Fitting an antibody to the surface of TusB

This site on the tRNA 5-methylaminomethyl-2-thiouridine synthase TusB mixes exposed hydrophobic side chains with charges of both signs and open stretches of loop backbone. A binder has to cover the greasy patches while giving polar groups partners in place of the water they lose.

Target sequence: MLHIIKSEAGFQQAKTYLKKGDDVLFVESACYLAMSVDTTQEWQCYFLEQDMDARGLVTEGRKSLQVTDFKGFVELTERHIASTTWD

Starting antibody Fv: VH: EVQLVQSGAEVKKPGASVKVSCKASGYTFTSYGSHWVRQAPGQGLEWIGGIFPVDDITKYRQKFQGRVTMTADTSTSTVYMELSSLRSEDTAVYYCARNGASRNPKIISFGLSVWGQGTLVTVSS VL: DVQVTQSPSSLSASVGDRVTITCRSSQSSSEQYIKTYASWYLHKPGKAPQLLIYETDNRASGVPDRFSGSGSGTDFTLTISSLQPEDFATYYCMQIHWMLYTFGQGTKVEIK

A model of the two together, with the target as the first chain:
């Protein structure tokens, strides 16, 4: 399943539903979770580049943070039968 | 270059309010959080709160909740901190700071890399 | 709110000494999927604080190699491998939790 996280509150709700094989996409104010999220999980997480750039959270040349553009977002939606948005 | 320039020293009586300004230059103001940190005489650094203009998010240390208001004017790239109901314990140097590890906007960092010069606020009878 | 405690609160050292300062938060790191990072600051009277280490172990631009950071969970360490005359100052750790920034009480490093 694809989990689209729009805020810190959205992530708080989503956490107990995340499973191996899920993808998590952080968008909007949820991009500030790059400060805190532990990326060494059995699910993969991505941060939307446009929203990261708007917040000065560019990850050039460092960390295991996965950043994707809108094309990558479409690819994530195509890889999963279902998606859930958490706000 | 990247700079934060604060308003000048203030002398206030107990019970009054103070509003300190911090003008940013040399970077995209709305892309970064702006933070306020103080140091009272003989005390350590104390984070008061921060404002993140893109999302209109404001976070305050619990102890200041109800007495502090932070605002941003994106047209002038200026952050304000207003502290009300002043007490003698609020006498301190107040710093504004921006998050980021360097002046390079492409490097992710949550440390406070850019600091204003500080504003002395004195609360006395 | 999380409390952050540094150890020691002060120390006396000579030029050339190895100095180690620790930083611990009062909150357990048991929160699911959340990792705590620390940053370290140098502060001298009359000057603005200076960022030394960000994201636990990265030196800020222009910071000498003698400064290093380490740690995980709620426990973090700043090490100065060979103390220099300009390093006599107060050092602060800062931990970030859910966009809240928390400074430790500081560690004053004095000349012996």
């Amino acid at each position: 399943m694809l989990h689209i996280i729009k805020s810190e509150a959205g992530f708080q709700q989503a956490k107990t539903y995340l499973k191996k094989g899920d993808d998590v996409l952080f968008v909007e104010s949820a991009c500030y979770l790059a400060m805190s999220v532990d990326t060494t999980q059995e699910w993969q997480c991505y941060f939307l580049e446009q929203d990261m750039d708007a917040r000065g959270l560019v990850t050039e040349g460092r960390k295991s943070l996965q950043v994707t553009d809108f094309k990558g977002f479409v690819e994530l939606t195509e890889r999963h039968i279902a998606s859930t948005t958490w706000d | 270059e990247v700079q934060l320039v604060q308003s000048g020293a203030e002398v206030k009586k107990p019970g009054a309010s103070v509003k300190v300004s911090c003008k940013a230059s040399g970077y995209t103001f709305t892309s970064y959080g702006s933070h306020w940190v103080r140091q009272a005489p003989g005390q350590g650094l104390e984070w008061i709160g921060g404002i993140f203009p893109v999302d209109d998010i404001t976070k305050y240390r619990q102890k200041f909740q109800g007495r502090v208001t932070m605002t941003a004017d994106t047209s002038t790239s200026t952050v304000y901190m207003e502290l009300s109901s002043l007490r003698s314990e609020d006498t301190a140097v107040y710093y504004c700071a921006r998050n980021g590890a360097s002046r390079n906007p492409k490097i992710i960092s949550f440390g406070l890399s850019v600091w204003g010069q500080g504003t002395l606020v004195t609360v006395s009878s | 709110d999380v409390q952050v405690t540094q150890s020691p609160s002060s120390l006396s050292a000579s030029v050339g000494d190895r100095v180690t300062i620790t930083c611990r938060s009062s909150q357990s790191s048991s929160e699911q999927y959340i990792k705590t990072y620390a940053s370290w600051y140098l502060h001298k009277p009359g000057k603005a604080p200076q960022l030394l280490i960000y994201e636990t172990d990265n030196r800020a631009s222009g910071v000498p190699d003698r400064f290093s950071g380490s740690g995980s969970g709620t426990d973090f360490t700043l090490t100065i491998s060979s103390l220099q005359p300009e390093d006599f100052a107060t050092y602060y750790c800062m931990q970030i939790h859910w966009m809240l920034y928390t400074f430790g009480q500081g560690t004053k490093v004095e000349i012996k």

H: and L: mark the antibody's heavy and light chains, and unprefixed residues belong to TusB. Numbering is sequential along each chain. All structures, and all verdicts on whether binding rises, falls or holds, are computed rather than measured. Each trial modifies the current lead, initially the starting Fv, and is compared with it.

1. H:K106R/H:F110L is predicted to bind more weakly. In the starting CDR-H3, the lysine lies against E60 and the phenylalanine covers M35 and L57. Both substitutions are conservative, but the variant cannot be placed reliably, so contacts do not explain the loss.

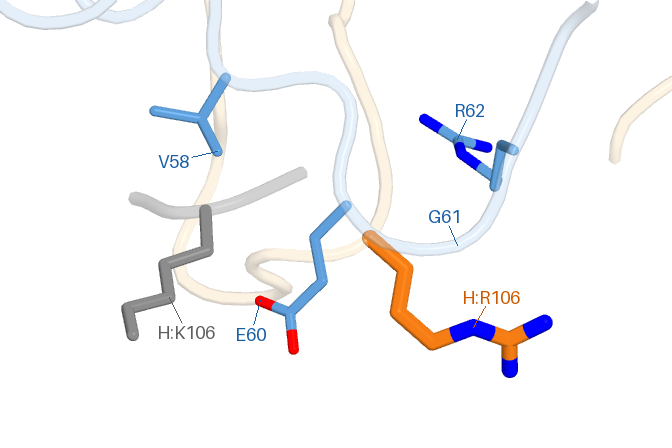
H:K106R overlaid on the earlier pose near V58, E60 and R62, with the old side chain gray, the new one orange and target residues blue. Each close-up shows one of several predicted models, with close polar atoms joined by dashes; some don't hold up in repeat predictions, and the text doesn't count them.

2. H:S31K/H:K106R/L:I34L is predicted to bind more tightly and becomes the current lead. H:K31 trades serine's hydrogen bonds with the A54 and G56 backbone for one with the D53 backbone. H:R106 forms a salt bridge with E60, L:L34 stays against S36, and L:W98 gains a hydrogen bond to E8 and contact with Y32. Better polar pairing may help, though no substitution can be credited alone.

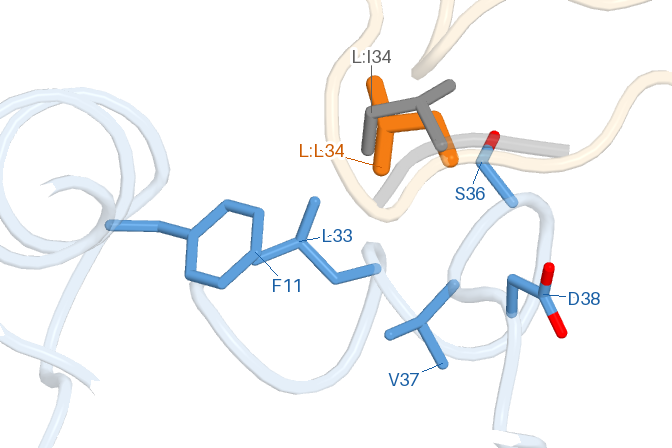
L:I34L among F11, L33, S36, V37 and D38.

3. L:Q32E/L:Y101F leaves predicted binding about the same and is not kept. Glutamate, like glutamine, only grazes F11 and K15, forming no salt bridge. Removing the tyrosine hydroxyl costs just a faint contact with M35.

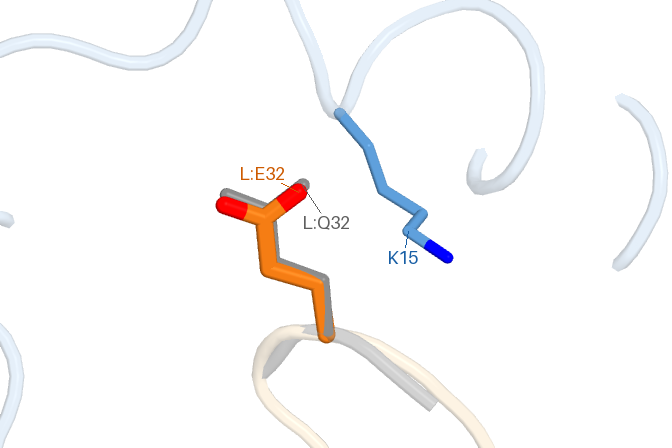
L:Q32E beside K15.

4. With H:I107L/L:Y33I/L:K35N, the antibody is predicted to bind more weakly. In the current lead, H:I107 touches G61, L:K35 meets S36 and D38, and L:Y33 nestles among F11, K15, L18, Q41 and W43. Losing that ring is a plausible cause, but the variant has no dependable pose to confirm it.

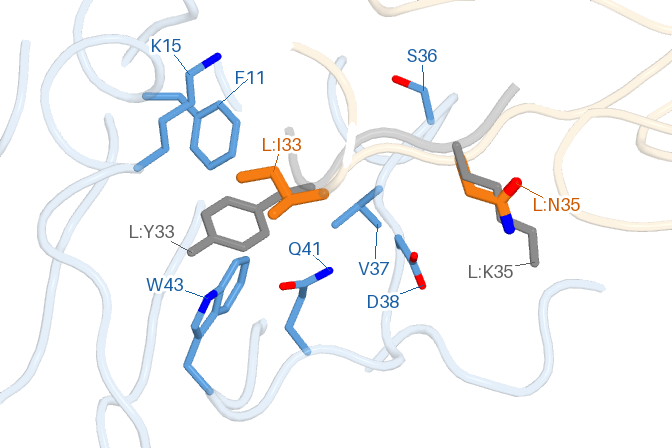
L:Y33I/L:K35N with F11, K15, S36, D38 and W43.

5. H:K31D/L:Q32W is predicted to bind more weakly. An acid replaces the lysine that bonds to the backbone of D53, itself acidic, and a bulky ring replaces a peripheral glutamine. Repulsion or crowding could be responsible, although the new contacts cannot be modelled with confidence.

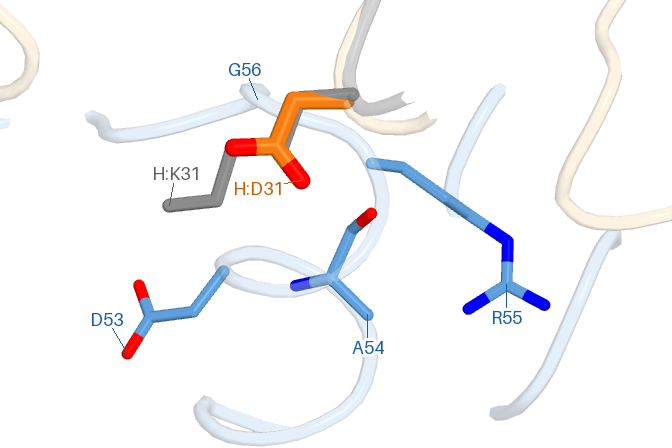
H:K31D beside D53, A54, R55 and G56.

6. The variant H:F52V/H:N99V/L:Y101K is predicted to bind far more weakly. It removes the ring resting on Y32, alters a CDR-H3 residue with no lasting target contact, and introduces a charge near M35. Lost packing or a disturbed loop might contribute, but its placement is too uncertain to tell.

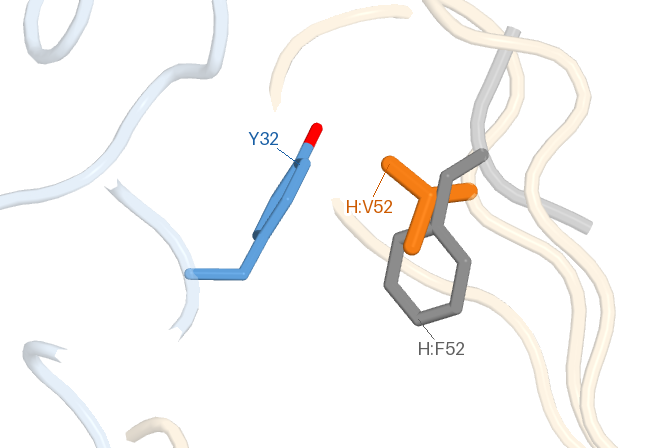
H:F52V next to target Y32.

7. H:K31R/L:Y33G is predicted to bind more weakly. Arginine preserves the hydrogen bond to the D53 backbone, and glycine preserves the main-chain bond to D38. What disappears is the tyrosine's contact with the pocket around F11 and W43, suggesting that the backbone bond alone is insufficient.

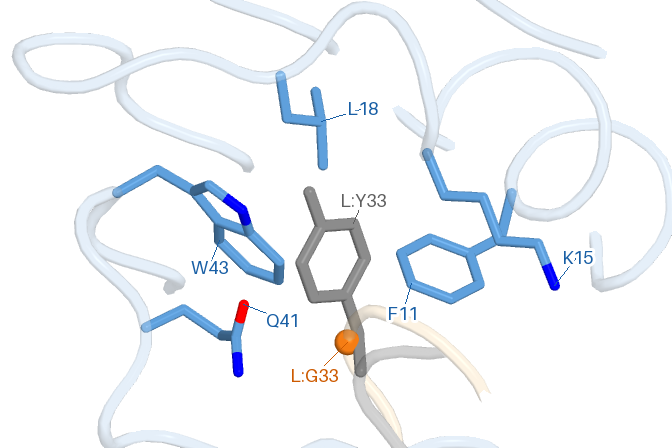
L:Y33G with F11, K15, L18, Q41 and W43.

8. Carrying H:I107Y/L:Q32Y, the antibody is predicted to bind more weakly. H:Y107 meets V58 and E60 instead of G61, while L:Y32 leans on Q41 and hydrogen-bonds to it through the backbone. Neighboring L:Y33 loses touch with L18, so the new contacts may come at the cost of seating that ring.

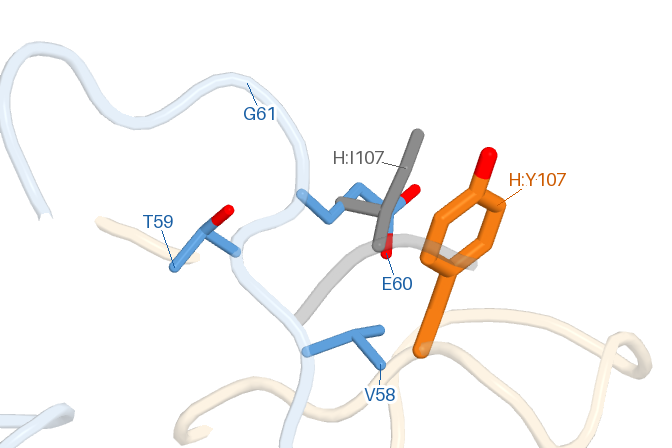
H:I107Y along V58, T59, E60 and G61.

9. H:K31R/L:Y37N is predicted to bind about as tightly, and the current lead stands. Arginine holds the D53 backbone and adds a main-chain bond to G56. Asparagine gives up the tyrosine's hydrogen bond to R62 and most of its contact with M35. These effects may be small, or may cancel.

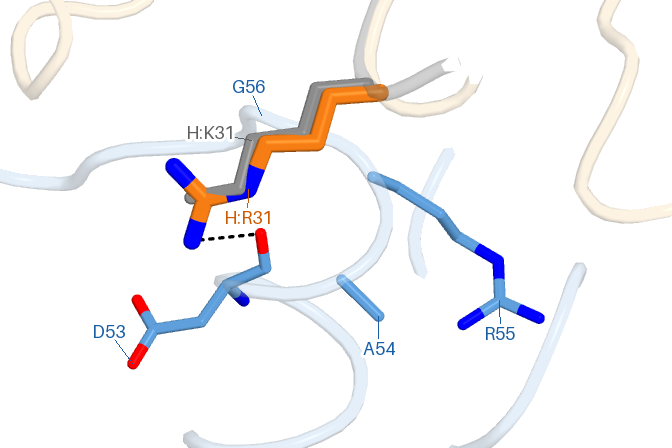
H:K31R beside D53, A54, R55 and G56.

10. H:D55E/H:R106G is predicted to bind more weakly. The longer acid keeps the salt bridge with R55 but loses the hydrogen bond to Y32, and glycine abandons E60. Elsewhere, the bridge from L:E55 to R62 breaks, and L:W98 exchanges its E8 hydrogen bond and Y32 contact for contacts with F11 and Q12. The cost probably reflects several of these losses.

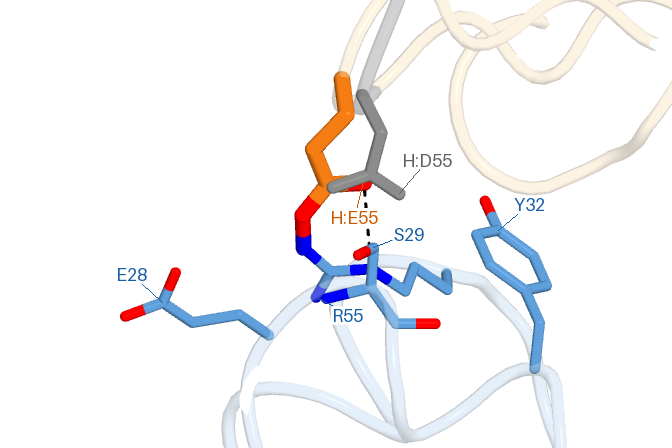
H:D55E with target E28, S29, Y32 and R55.

11. The pair H:Y32L/H:F52Y is predicted to bind more tightly and is carried forward. Leucine gives up only a glancing contact with G56. H:Y52 keeps a ring against target Y32, which now also rests against H:D55 and H:I57. A snugger CDR-H2 around that tyrosine may explain the gain, though either substitution could contribute.

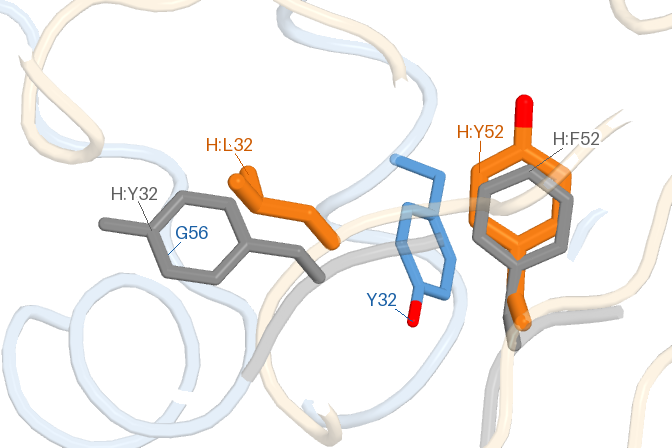
H:F52Y/H:Y32L with target Y32 and G56.

12. H:V54L is predicted to bind more tightly and joins the current lead. Valine touches R55, whereas the longer leucine also reaches A54. H:K31 now lies against R55 too, and H:L32 forms a main-chain hydrogen bond with it. This substitution acts alone, so the gain is its own, probably through a closer fit around R55.

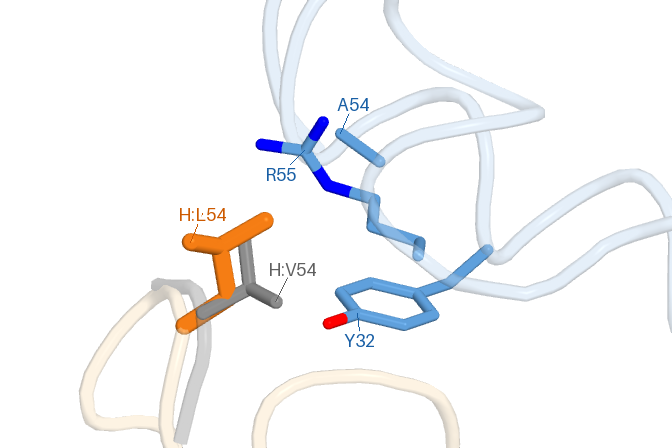
H:V54L with target Y32, A54 and R55.

13. H:P105L/L:E55R makes little difference to predicted binding and is set aside. Leucine skims V58 as proline does. L:R55 replaces a salt bridge to R62 with a nearby like charge, yet rests against that residue and bonds to the G61 backbone, while L:Q32 settles against K15. These gains may offset the repulsion.

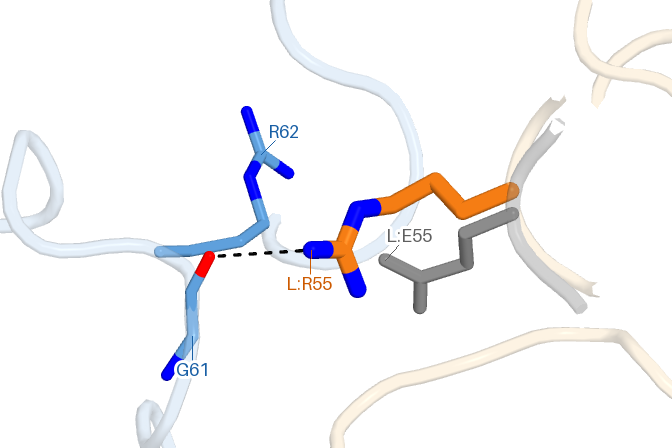
L:E55R beside G61 and R62.

14. With H:D55S/H:R106K, the antibody is predicted to bind far more weakly. In the current lead, H:D55 touches S29, hydrogen-bonds to Y32 and pairs with R55, while H:R106 lies along E60 with a main-chain bond. No reliable pose emerges. Since lysine conserves charge and serine cannot form a salt bridge, the missing aspartate is the likelier cause.

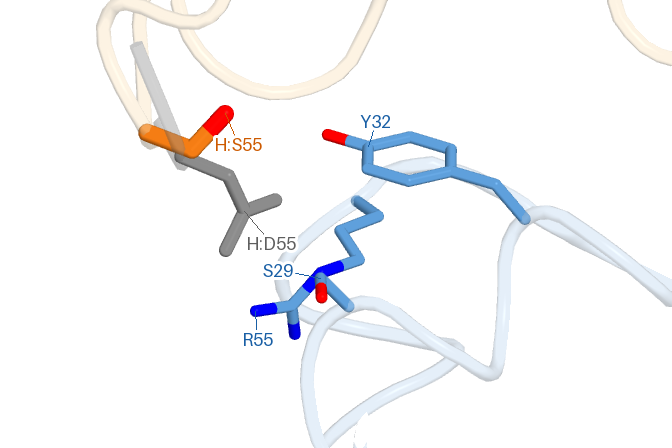
H:D55S overlaid on the earlier pose near target S29, Y32 and R55.

15. L:Q32L/L:Y33E is predicted to bind more weakly. Glutamate retains F11, K15, W43 and the D38 backbone bond but loses L18 and Q41, and L:L34 slips off F11. A backbone hydrogen bond from L:L32 to Q41 and new contacts with L57, M35 and S36 do not compensate. A carboxylate seems a poor replacement for a ring in this largely hydrophobic pocket.

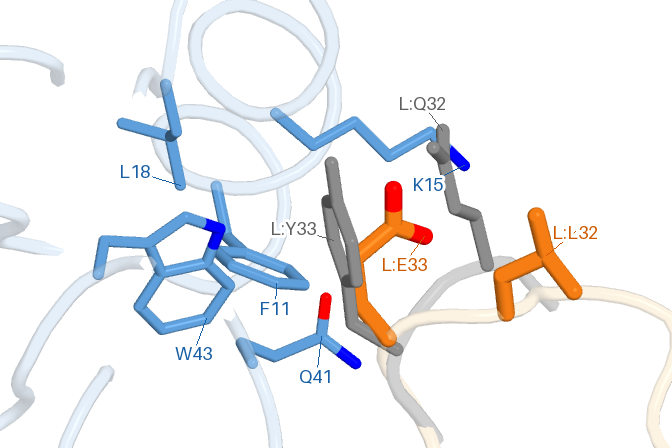
L:Y33E/L:Q32L with F11, K15, L18, Q41 and W43.

16. For H:I108L/H:F110L/L:I96Y, predicted binding is essentially unchanged, so the current lead stays. H:L108 keeps L57, reaches M35 and R62, and swaps packing against V58 for a main-chain bond. H:L110 still covers M35, L:Y96 gains S36 and L:Q32 gains K15, but L:E31 loses its hydrogen bond to Q12. A busier interface need not be a better one.

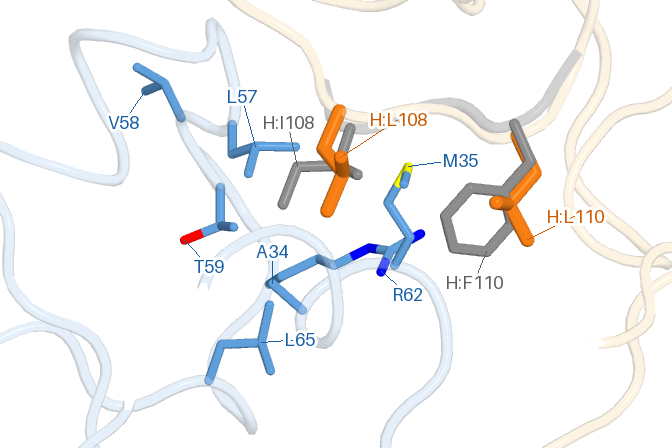
H:I108L/H:F110L with M35, L57, V58 and R62.

17. H:D55P/L:Y101T is predicted to bind far more weakly. L:Y101 has no persistent target contact, whereas H:D55 engages S29, Y32 and R55. Proline removes the carboxylate and constrains the loop, making it the main suspect, although the variant's binding geometry is unresolved.

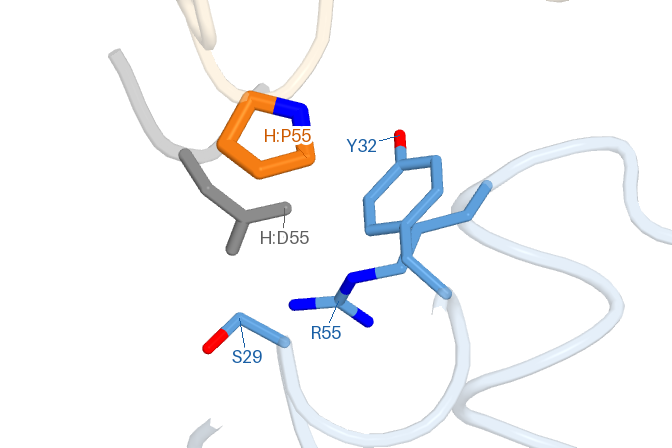
H:D55P with target S29, Y32 and R55.

18. H:F110L/L:K35N is predicted to bind more tightly and is adopted. Leucine covers M35 as phenylalanine does, and asparagine keeps the lysine's main-chain bond to S36 and contact with D38. The unchanged contacts do not explain the gain. These substitutions also appear in the unsuccessful variants of trials 1 and 4, so a poor combination does not rule out its members.

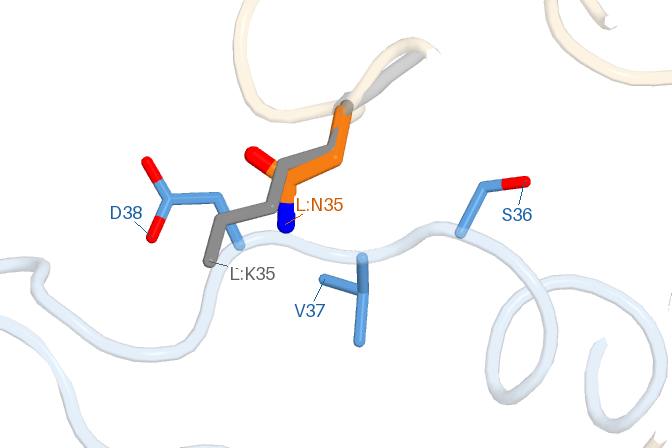
L:K35N beside S36, V37 and D38.

The best design comes from trial 18 and is predicted to bind far more tightly than the start. It carries H:S31K/H:Y32L/H:F52Y/H:V54L/H:K106R/H:F110L/L:I34L/L:K35N, and its interface is modelled with confidence.

Final sequence: VH: EVQLVQSGAEVKKPGASVKVSCKASGYTFTKLGSHWVRQAPGQGLEWIGGIYPLDDITKYRQKFQGRVTMTADTSTSTVYMELSSLRSEDTAVYYCARNGASRNPRIISLGLSVWGQGTLVTVSS VL: DVQVTQSPSSLSASVGDRVTITCRSSQSSSEQYLNTYASWYLHKPGKAPQLLIYETDNRASGVPDRFSGSGSGTDFTLTISSLQPEDFATYYCMQIHWMLYTFGQGTKVEIK

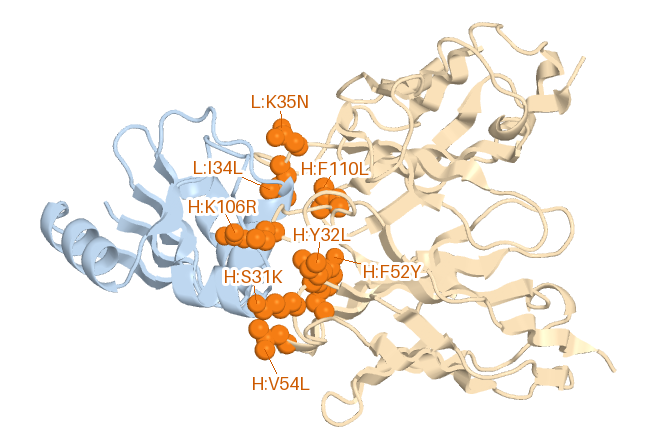
The final complex, with TusB pale blue, the antibody pale orange and side chains that differ from the start as orange spheres.

Against this target, the predictions favor two apparent anchors, inferred mostly from combined substitutions. One is the aromatic L:Y33 in the pocket around F11, L18 and W43. The other is CDR-H2 around Y32 and R55, with a ring at H:52, leucine at H:54 and the short acid H:D55.

Around these, the favored design has a basic residue at H:31 near D53, aliphatic side chains at H:108 and H:110 over M35, and L:W98 against E8, Y32 and L33. H:K59 and L:E31 pair with E8 and K15, though these two and L:W98 are never varied. Arginine at H:106 is retained, but its salt bridge does not persist. Main-chain bonds to S36, D38, R55 and V58 complete the fit.

The predictions argue against replacing L:Y33 with a small, aliphatic or acidic residue, lengthening or neutralizing H:D55, shrinking H:52, or placing an acid at H:31.